# Design review: a nanobody against ArsR

Target, the bacterial arsenical resistance transcriptional regulator ArsR: MKNETAVAALAALAQDSRLAIFRLLVQAGPDGVSAGRIREALGVAPATLSFHLKELVHAGLIKNTQEGKFVIYRAQFETMNALIAFLTEHCCEGNPQGCGVPDVACKPAATKRGGVSTEPA

Starting nanobody, numbered sequentially along the chain: QVQLQESGGGLVQPGGSLRLSCAASGSTSGINARGWYRQAPGKQRELVAAILLDYGLNYADSVKGRFTISRDNAKNTVYLQMNSLKPEDTAVYYCTALDVKLNKIYWGQGTQVTVSS

This is the structural model for those sequences.
């Protein structure tokens, strides 16, 4: 992940509603959540919700698909994993035990354990 | 398979306070978003407050500064602290829970709040 891509993703998450929506979709997993259910949970105007969803889509953090009569939103786990890997690469001087993080968190991208992936731009 | 049980409603004088509680039970592992709606006679149901995960609060303009939503995840319970109550707050209050694993929203049966002198 490039620095500018990481900055754009962080900027999109730097708002209470957008961060909450993103975390909700991450917890929903690959099946996603319909726009109607997100709207019901937030109780906000459709235009306000659409604006937040558009910002998250533009940053590559979520994606939407038409499935029958519903628009389904899903977190992009590849983008999320790449952002986490960008933030944690070489953490703790390469010694994760000193910071209490998982052994795989501070490693260079050359070793894969448990589904953390890095995608070059 | 989620049941929502509201409590704490009742009759109160203007300027008074009430605290509503909503306990969730059953298969709650997919529940993350919680909220409160209200419906006055002859009116459409409206959002009062929402809480997403551990943060991301949302309040109706008519209750800002007077009402506070909070949650206790250990008890699977959401609260609505209602202060400085007004007659226009008279309504049936419903709690909600979004199950993100099932893409389903659950509603409680409601609790009556009456603000009257």
């Amino acid at each position: 992940m490039k620095n500018e891509t990481a900055v754009a993703a962080l900027a999109a998450l730097a708002q209470d509603s957008r961060l909450a929506i993103f975390r909700l979709l991450v917890q929903a997993g690959p099946d996603g959540v319909s726009a109607g259910r997100i709207r019901e949970a937030l109780g906000v105007a459709p235009a306000t919700l659409s604006f937040h969803l558009k910002e998250l889509v533009h940053a590559g953090l979520i994606k939407n698909t038409q499935e029958g009569k519903f628009v389904i939103y899903r977190a992009q786990f590849e983008t999320m994993n790449a952002l986490i890997a960008f933030l944690t690469e070489h953490c703790c001087e390469g010694n994760p035990q000193g910071c209490g993080v998982p052994d795989v968190a501070c490693k260079p991208a050359a070793t894969k354990r448990g589904g953390v992936s890095t995608e070059p731009a | 398979q989620v049941q929502l049980q509201e409590s704490g409603g009742g009759l109160v004088q203007p300027g008074g306070s009430l605290r509503l509680s909503c306990a969730a039970s059953g298969s709650t592992s997919g529940i993350n978003a919680r909220g409160w709606y209200r419906q006055a006679p002859g009116k459409q149901r409206e959002l009062v407050a929402a809480i997403l995960l551990d943060y991301g609060l949302n309040y109706a303009d008519s209750v800002k500064g007077r009402f506070t939503i909070s949650r206790d995840n250990a008890k699977n319970t959401v609260y609505l602290q209602m202060n400085s109550l007004k007659p226009e707050d008279t309504a049936v209050y419903y709690c909600t829970a979004l199950d993100v694993k099932l893409n389903k929203i659950y509603w409680g049966q409601g609790t009556q709040v009456t603000v009257s002198s």

All structures here were computed, and every outcome came from comparing predicted interfaces rather than from measurement.

## 1. p.Asn103Asp

The CDR3 mutation p.Asn103Asp gave a predicted loss and was not kept. Asn103 had hydrogen-bonded to the side chain and backbone of target Ser34, and met target Arg37 through packing and a bond from its own backbone. The mutant could not be placed reliably. Aspartate lacks the amide's hydrogen-bond donor, which may have mattered at Ser34.

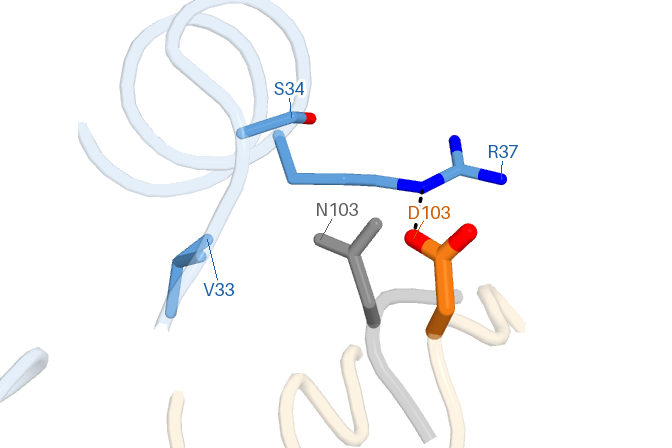
The p.Asn103Asp site, with the old side chain gray, the new one orange, and target Val33, Ser34 and Arg37 blue. These views use one predicted model apiece and draw its polar contacts as dashes; the text goes by what most predictions agree on, which may be fewer bonds.

## 2. p.Leu98Met

A large predicted loss followed p.Leu98Met, so the starting sequence remained the working design. In CDR3, Leu98 had rested against target Leu24, Arg37 and Ala41. The mutant had no dependable binding position, but branched leucine may have fitted this patch better than the longer, more flexible methionine.

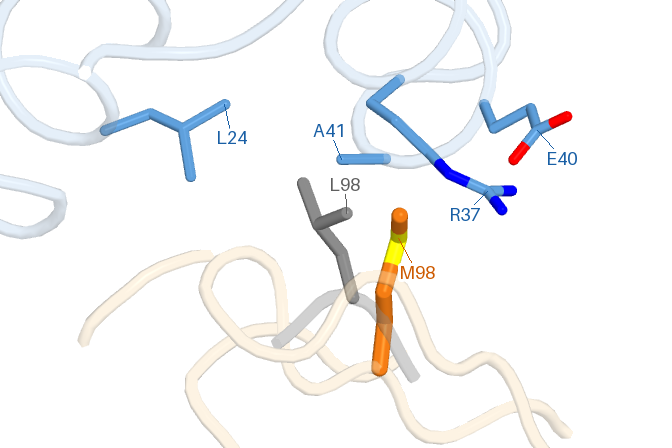
The p.Leu98Met site with target Leu24, Arg37, Glu40 and Ala41.

## 3. p.Ala33Val, p.Arg34Met, p.Gly56Tyr

Together, p.Ala33Val, p.Arg34Met and p.Gly56Tyr produced a predicted gain, and all three entered the working design. In CDR2, Gly56 had made no stable contact, whereas Tyr56 lay against target Asp16, Ser17, Ala20 and Leu42 and hydrogen-bonded to Ser17. In CDR1, Ala33 had only grazed the target, while valine packed against target Ala41 and Leu42. Binder position 34 made no lasting contact either way.

Elsewhere, binder Asn103 reached target Val33, and binder Leu98 left target Leu24. Added packing by the tyrosine and valine probably explained the gain, though neither was tested alone.

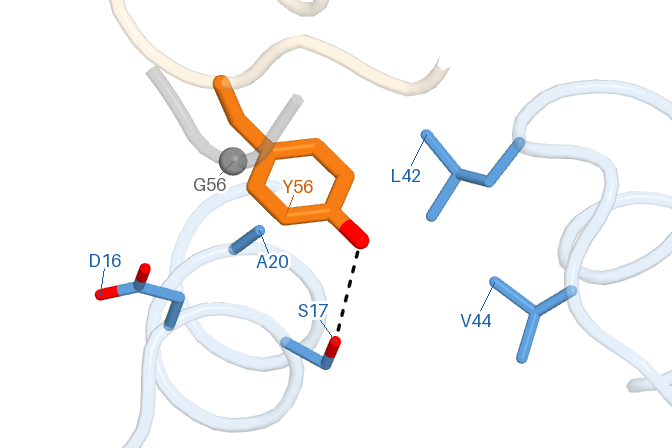
The p.Gly56Tyr site with target Asp16, Ser17, Ala20 and Leu42.

## 4. p.Ala50Met

In CDR2, p.Ala50Met caused a large predicted loss and was dropped. Alanine had touched target Leu42, and methionine reached Ala41 and Gly43 as well. Other contacts appeared too, but binder Tyr37 lost its hydrogen bond to the target Glu40 backbone, and binder Val33 and Leu52 left target Leu42 and Ala20, respectively. The longer side chain seemed to make room for itself by displacing its neighbours.

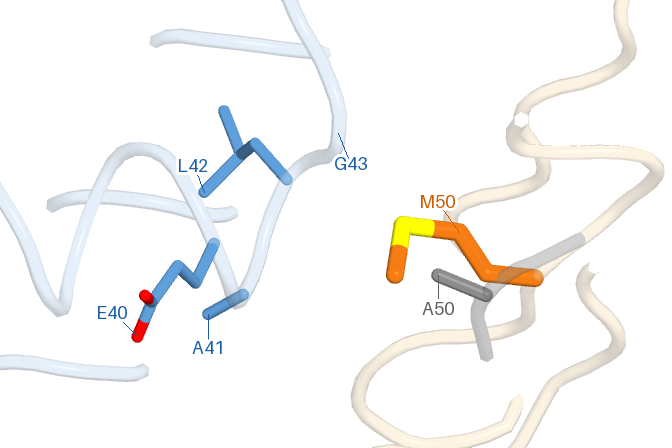
The p.Ala50Met site with target Glu40, Ala41, Leu42 and Gly43.

## 5. p.Asn103Ser

With p.Asn103Ser the predicted loss was large, and asparagine stayed. Binder Asn103 had engaged target Val33, Ser34 and Arg37; the mutant yielded no trustworthy complex. Serine can form hydrogen bonds, but it was probably too short to reproduce the amide's bonds to Ser34.

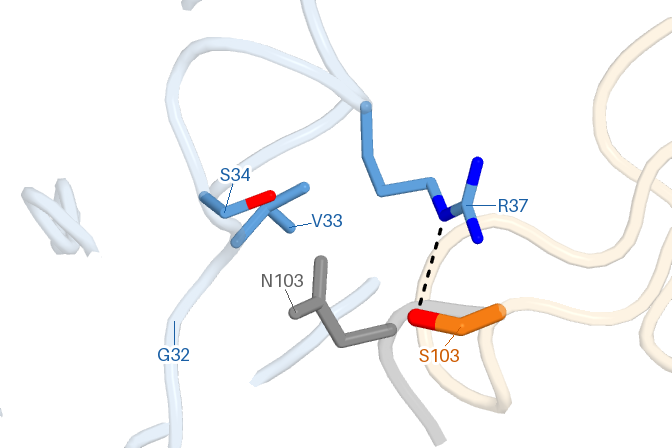
The p.Asn103Ser site with target Gly32, Val33, Ser34 and Arg37.

## 6. p.Val33Trp, p.Tyr55Asp, p.Lys104Glu

Combining p.Val33Trp, p.Tyr55Asp and p.Lys104Glu led to a large predicted loss, and none was retained. Binder Trp33 hydrogen-bonded to the target Ala41 backbone but gave up valine's contact with Leu42. Binder Asp55 replaced packing against target Arg23 with a salt bridge, and Glu104 lost lysine's faint contact with target Arg37.

Binder Ala50, Leu98 and Asn103 also lost packing against target Leu42, Ala41 and Val33, respectively. The new polar bonds apparently could not compensate for a looser hydrophobic fit.

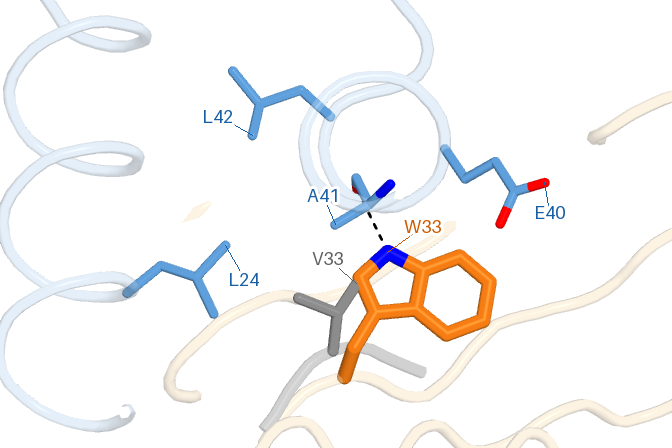
The p.Val33Trp site with target Leu24, Glu40, Ala41 and Leu42.

## 7. p.Asn32Thr, p.Val100Asp, p.Ile105Phe

The mutant carrying p.Asn32Thr, p.Val100Asp and p.Ile105Phe showed a large predicted loss and was discarded. Binder Asn32 had hydrogen-bonded to target Gln27, Val100 had sat against target Leu24, Ala28 and Val33, and Ile105 had covered target Arg37, Glu40 and Ala41. No reliable arrangement emerged. Placing a charge in valine's nonpolar site was one plausible cause.

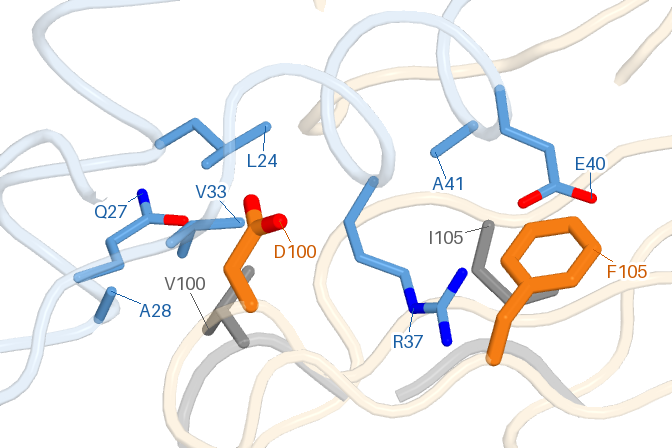
Mutations p.Val100Asp and p.Ile105Phe laid onto the earlier pose, with target Leu24, Ala28, Val33, Arg37, Glu40 and Ala41.

## 8. p.Asn32Arg, p.Leu53Phe, p.Val100Gly

Introducing p.Asn32Arg, p.Leu53Phe and p.Val100Gly brought a large predicted loss, leaving the working design unchanged. Target Gln27 had bonded to binder Asn32 and lightly brushed binder Leu53, and both replacements were bulkier. Glycine removed the side chain that had met target Leu24, Ala28 and Val33. Without a credible model of the complex, crowding and lost packing could not be told apart.

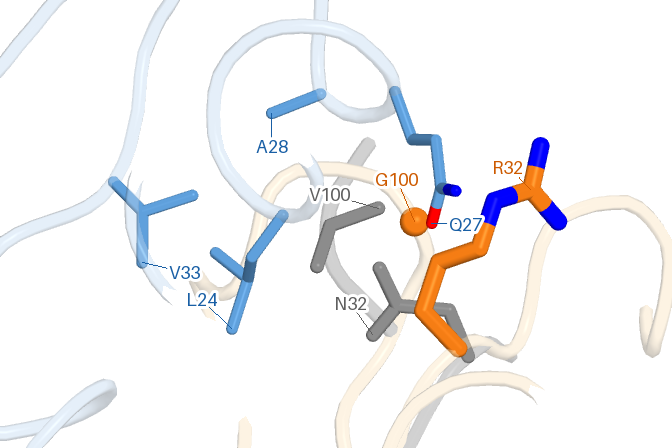
Mutations p.Val100Gly and p.Asn32Arg laid onto the earlier pose, with target Leu24, Gln27, Ala28 and Val33.

## 9. p.Leu52Ile, p.Val100Ile, p.Asn103Ala

For p.Leu52Ile, p.Val100Ile and p.Asn103Ala, the result was a large predicted loss, and the set was rejected. The isoleucines conserved hydrophobic character at binder position 52, beside target Ala20, and at 100, beside target Leu24, Ala28 and Val33. Alanine removed the amide that had bonded to target Ser34. The mutant's placement was uncertain, but the single mutations at 103 made alanine the likeliest cause.

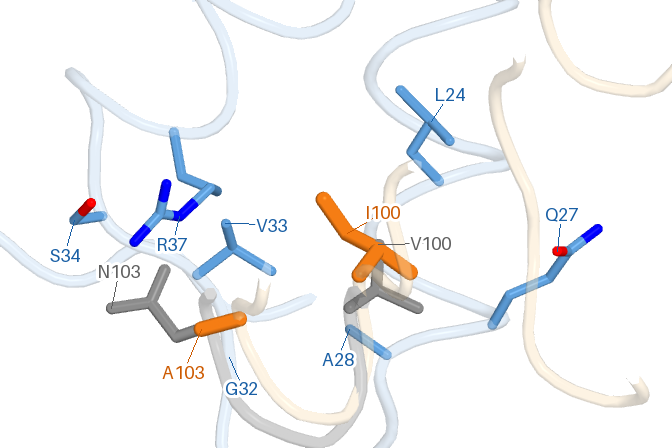
The p.Val100Ile and p.Asn103Ala sites with target Leu24, Ala28, Val33, Ser34 and Arg37.

## 10. p.Leu53Glu

On its own, p.Leu53Glu yielded a predicted gain and joined the working design. Leucine in this CDR2 position had only skimmed target Gln27. Glutamate hydrogen-bonded to it, and binder Val100 gained packing against the same residue. A carboxylate can accept a bond from glutamine's amide, which probably made better use of this polar spot.

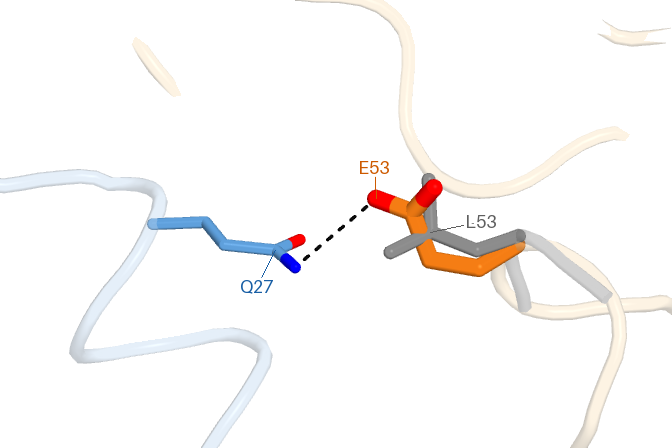
The p.Leu53Glu site with target Gln27.

## 11. p.Asn32Asp, p.Glu53Leu, p.Asn103Asp

The combination of p.Asn32Asp, p.Glu53Leu and p.Asn103Asp suffered a large predicted loss and was set aside. Binder positions 32 and 53 both lost their hydrogen bonds to target Gln27, settling instead against target Leu24 and, for Leu53, Arg23. Binder Asp103 formed a salt bridge with target Arg37 but no longer bonded to Ser34, and binder Tyr37 released the target Glu40 backbone. Charge pairing appeared to be a poor substitute for these hydrogen bonds.

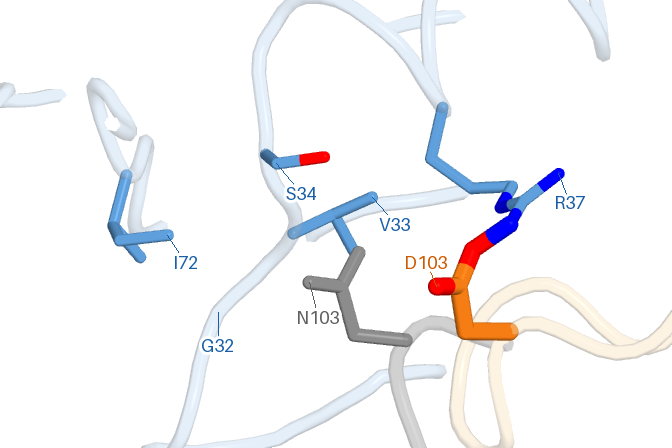
The p.Asn103Asp site with target Gly32, Val33, Ser34, Arg37 and Ile72.

## 12. p.Asn32Phe, p.Tyr55Gln, p.Asn58Tyr

Mutations p.Asn32Phe, p.Tyr55Gln and p.Asn58Tyr gave a large predicted loss and went no further. Binder Asn32 had bonded to target Gln27, Tyr55 had leaned on target Arg23, and Asn58 had bonded to the target backbone at Leu42 and Gly43. The new complex was too uncertain to interpret, though aromatic rings may have been unable to replace the compact amides.

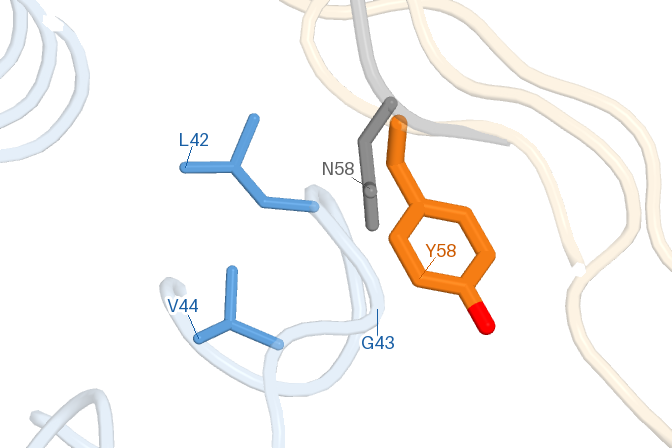
Mutation p.Asn58Tyr laid onto the earlier pose, with target Leu42, Gly43 and Val44.

## 13. p.Glu53Lys, p.Leu98Arg, p.Val100Pro

After p.Glu53Lys, p.Leu98Arg and p.Val100Pro, the predicted loss was large and the working design stood. Lysine removed the carboxylate bonded to target Gln27, arginine put a positive charge where leucine had met target Arg37 and Ala41, and proline constrained CDR3 beside target Leu24 and Ala28. No convincing binding mode was found, so repulsion from Arg37 remained only a possibility.

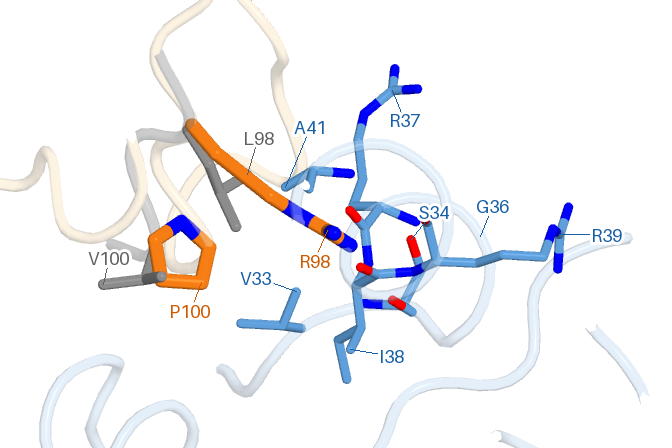
Mutations p.Val100Pro and p.Leu98Arg laid onto the earlier pose, with target Val33, Ser34, Arg37 and Ala41.

## 14. p.Tyr56Gly, p.Leu98Met, p.Ile105Val

Making p.Tyr56Gly, p.Leu98Met and p.Ile105Val together resulted in a predicted loss, and they were not adopted. Glycine surrendered all of tyrosine's contacts with target Asp16, Ser17, Ala20 and Leu42. Binder Met98 added target Val33 to its contacts, while the shorter Val105 no longer reached target Arg37. Removing the ring probably contributed, but methionine at 98 had already been unfavorable alone.

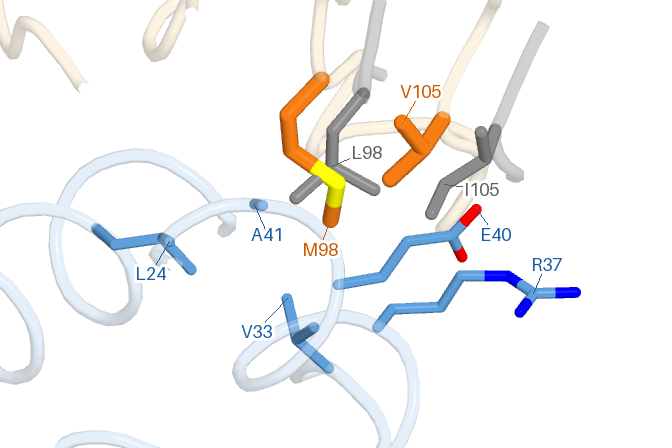
The p.Leu98Met and p.Ile105Val sites with target Val33, Arg37, Glu40 and Ala41.

## 15. p.Val33Pro, p.Lys101Asn, p.Ile105Arg

The p.Val33Pro, p.Lys101Asn and p.Ile105Arg mutant registered a large predicted loss and was abandoned. Binder Val33 had contacted target Ala41 and Leu42, and Ile105 had lain along target Arg37, Glu40 and Ala41; Lys101 had been peripheral. The mutant could not be positioned with confidence. Proline may have distorted CDR1, or arginine may have suited the Arg37 neighbourhood poorly despite the nearby glutamate.

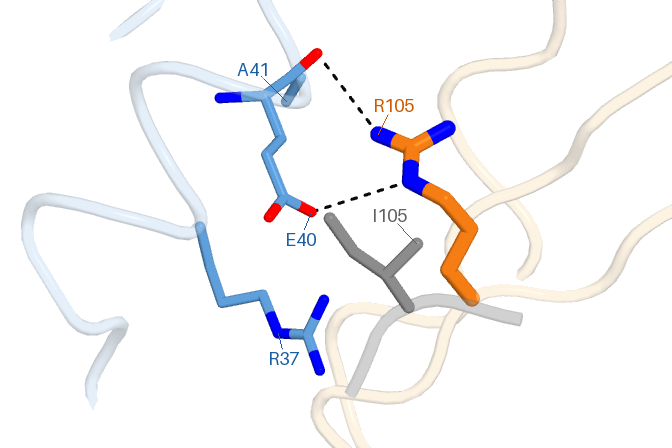
The p.Ile105Arg site with target Arg37, Glu40 and Ala41.

## 16. p.Ala50Ser, p.Leu52Ala, p.Val100Pro

Jointly, p.Ala50Ser, p.Leu52Ala and p.Val100Pro incurred a large predicted loss and were not carried forward. Binder Ser50 traded packing against target Leu42 for a bond to its backbone, Ala52 fell short of target Ala20, and Pro100 kept target Leu24 and Ala28 but lost Gln27 and Val33. Binder Tyr56 also lost its bond to target Ser17. New packing by binder Tyr55 and Leu98 apparently did not offset these changes.

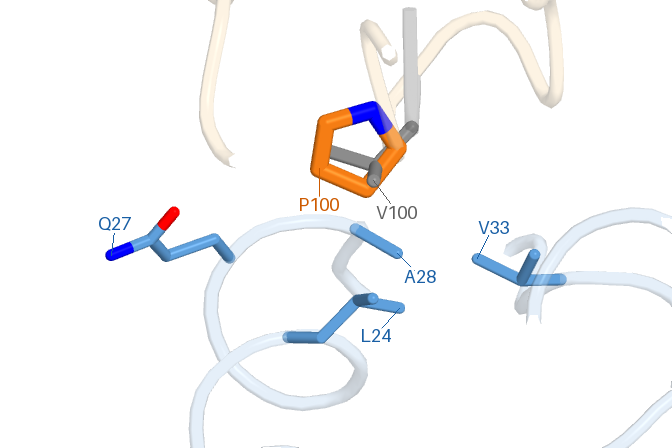
The p.Val100Pro site with target Leu24, Gln27, Ala28 and Val33.

## 17. p.Val33Trp, p.Asn58Tyr, p.Leu98Tyr

From p.Val33Trp, p.Asn58Tyr and p.Leu98Tyr came a large predicted loss, and the working design was retained. Binder Val33 and Leu98 had both packed against target Ala41, with Asn58 bonded to the adjoining target backbone at Leu42 and Gly43. Three large rings may have overcrowded this short stretch, although there was no dependable structure to confirm it.

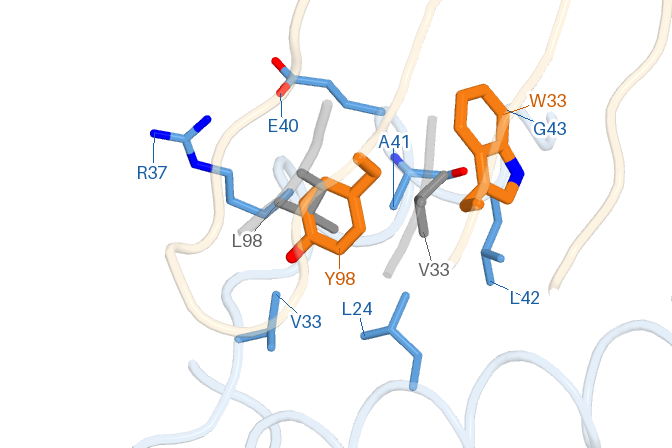
The p.Val33Trp and p.Leu98Tyr sites with target Leu24, Arg37, Ala41 and Leu42.

## 18. p.Leu52Thr, p.Lys104Val, p.Ile105Leu

The mutant with p.Leu52Thr, p.Lys104Val and p.Ile105Leu showed a predicted gain and became the working design. The mutated residues' own contacts did not explain it: Thr52 loosened leucine's contact with target Ala20, position 104 still only brushed target Arg37, and Leu105 kept target Glu40 and Ala41 but left Arg37.

Elsewhere, the binder Ile31 backbone bonded to target Gln27 as binder Glu53 let go, and binder Asp54 replaced Tyr55 against target Arg23. Binder Asn32 gained packing against target Leu24, while Trp107 lost contact with target Glu40. The benefit may have come from this wider resettling.

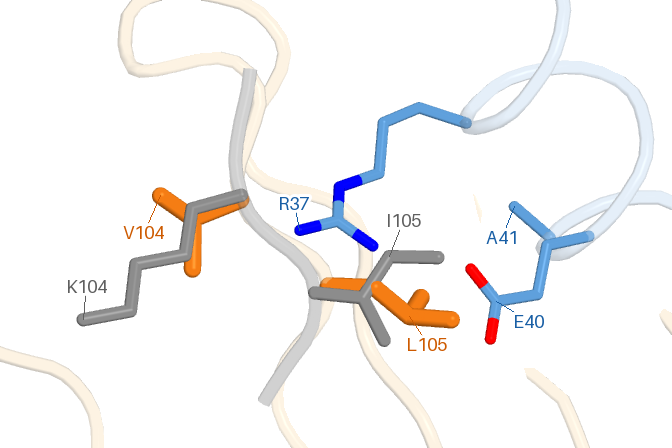
The p.Ile105Leu and p.Lys104Val sites with target Arg37, Glu40 and Ala41.

## 19. p.Lys101Arg

The mutation p.Lys101Arg left the prediction essentially unchanged, and lysine was kept. Both side chains made only glancing contact with target Gln27 and Ala28, consistent with a charge-preserving swap at the edge of the interface.

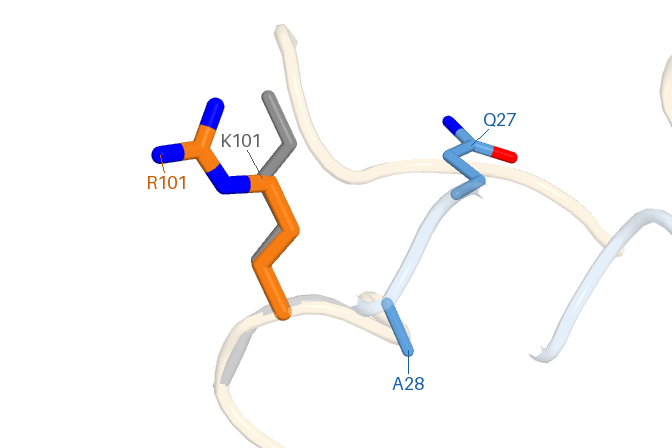
The p.Lys101Arg site with target Gln27 and Ala28.

## The final design and what ArsR wants

The best design overall was mutant 18: QVQLQESGGGLVQPGGSLRLSCAASGSTSGINVMGWYRQAPGKQRELVAAITEDYYLNYADSVKGRFTISRDNAKNTVYLQMNSLKPEDTAVYYCTALDVKLNVLYWGQGTQVTVSS

It carried p.Ala33Val, p.Arg34Met, p.Leu52Thr, p.Leu53Glu, p.Gly56Tyr, p.Lys104Val and p.Ile105Leu, giving a large predicted gain over the start and a confidently modelled interface.

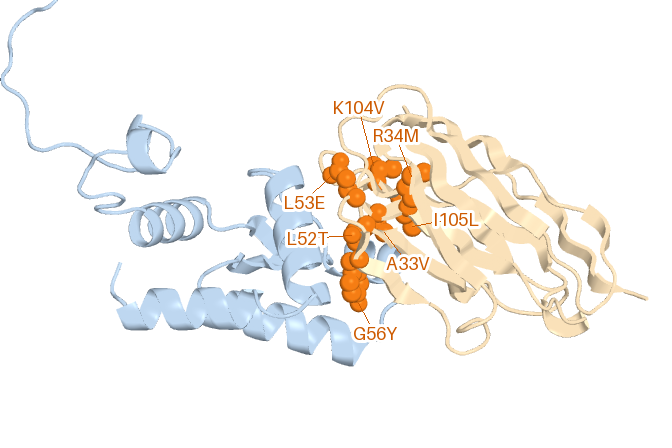
The final complex, with the target pale blue, the binder pale orange and side chains differing from the start as orange spheres.

The predictions favored compact nonpolar side chains at the centre of the interface: binder Val33, Leu47 and Ala50 around target Leu42, binder Leu98 and Leu105 around target Ala41, and binder Val100 against target Leu24, Ala28 and Val33. An aromatic ring found room at binder position 56, beside target Asp16, Ser17 and Ala20.

They also favored specific polar partners. The best supported was binder Asn103, bonded to target Ser34; every mutant that replaced it fared worse. Target Gln27 took hydrogen bonds from binder Asn32 and from either Glu53 or the Ile31 backbone. Binder Tyr37 and Asn58 held the target backbone at Glu40 and Leu42, and binder Asp54 formed a salt bridge with target Arg23.

Single mutations argued against methionine at binder positions 50 and 98, and against aspartate or serine at 103. Combined mutations argued, less directly, against large rings at 33, 58 and 98, charges at 98, 100 and 105, and proline at 33 or 100. The predictions did not favor a new salt bridge when established packing or hydrogen bonds were lost alongside it.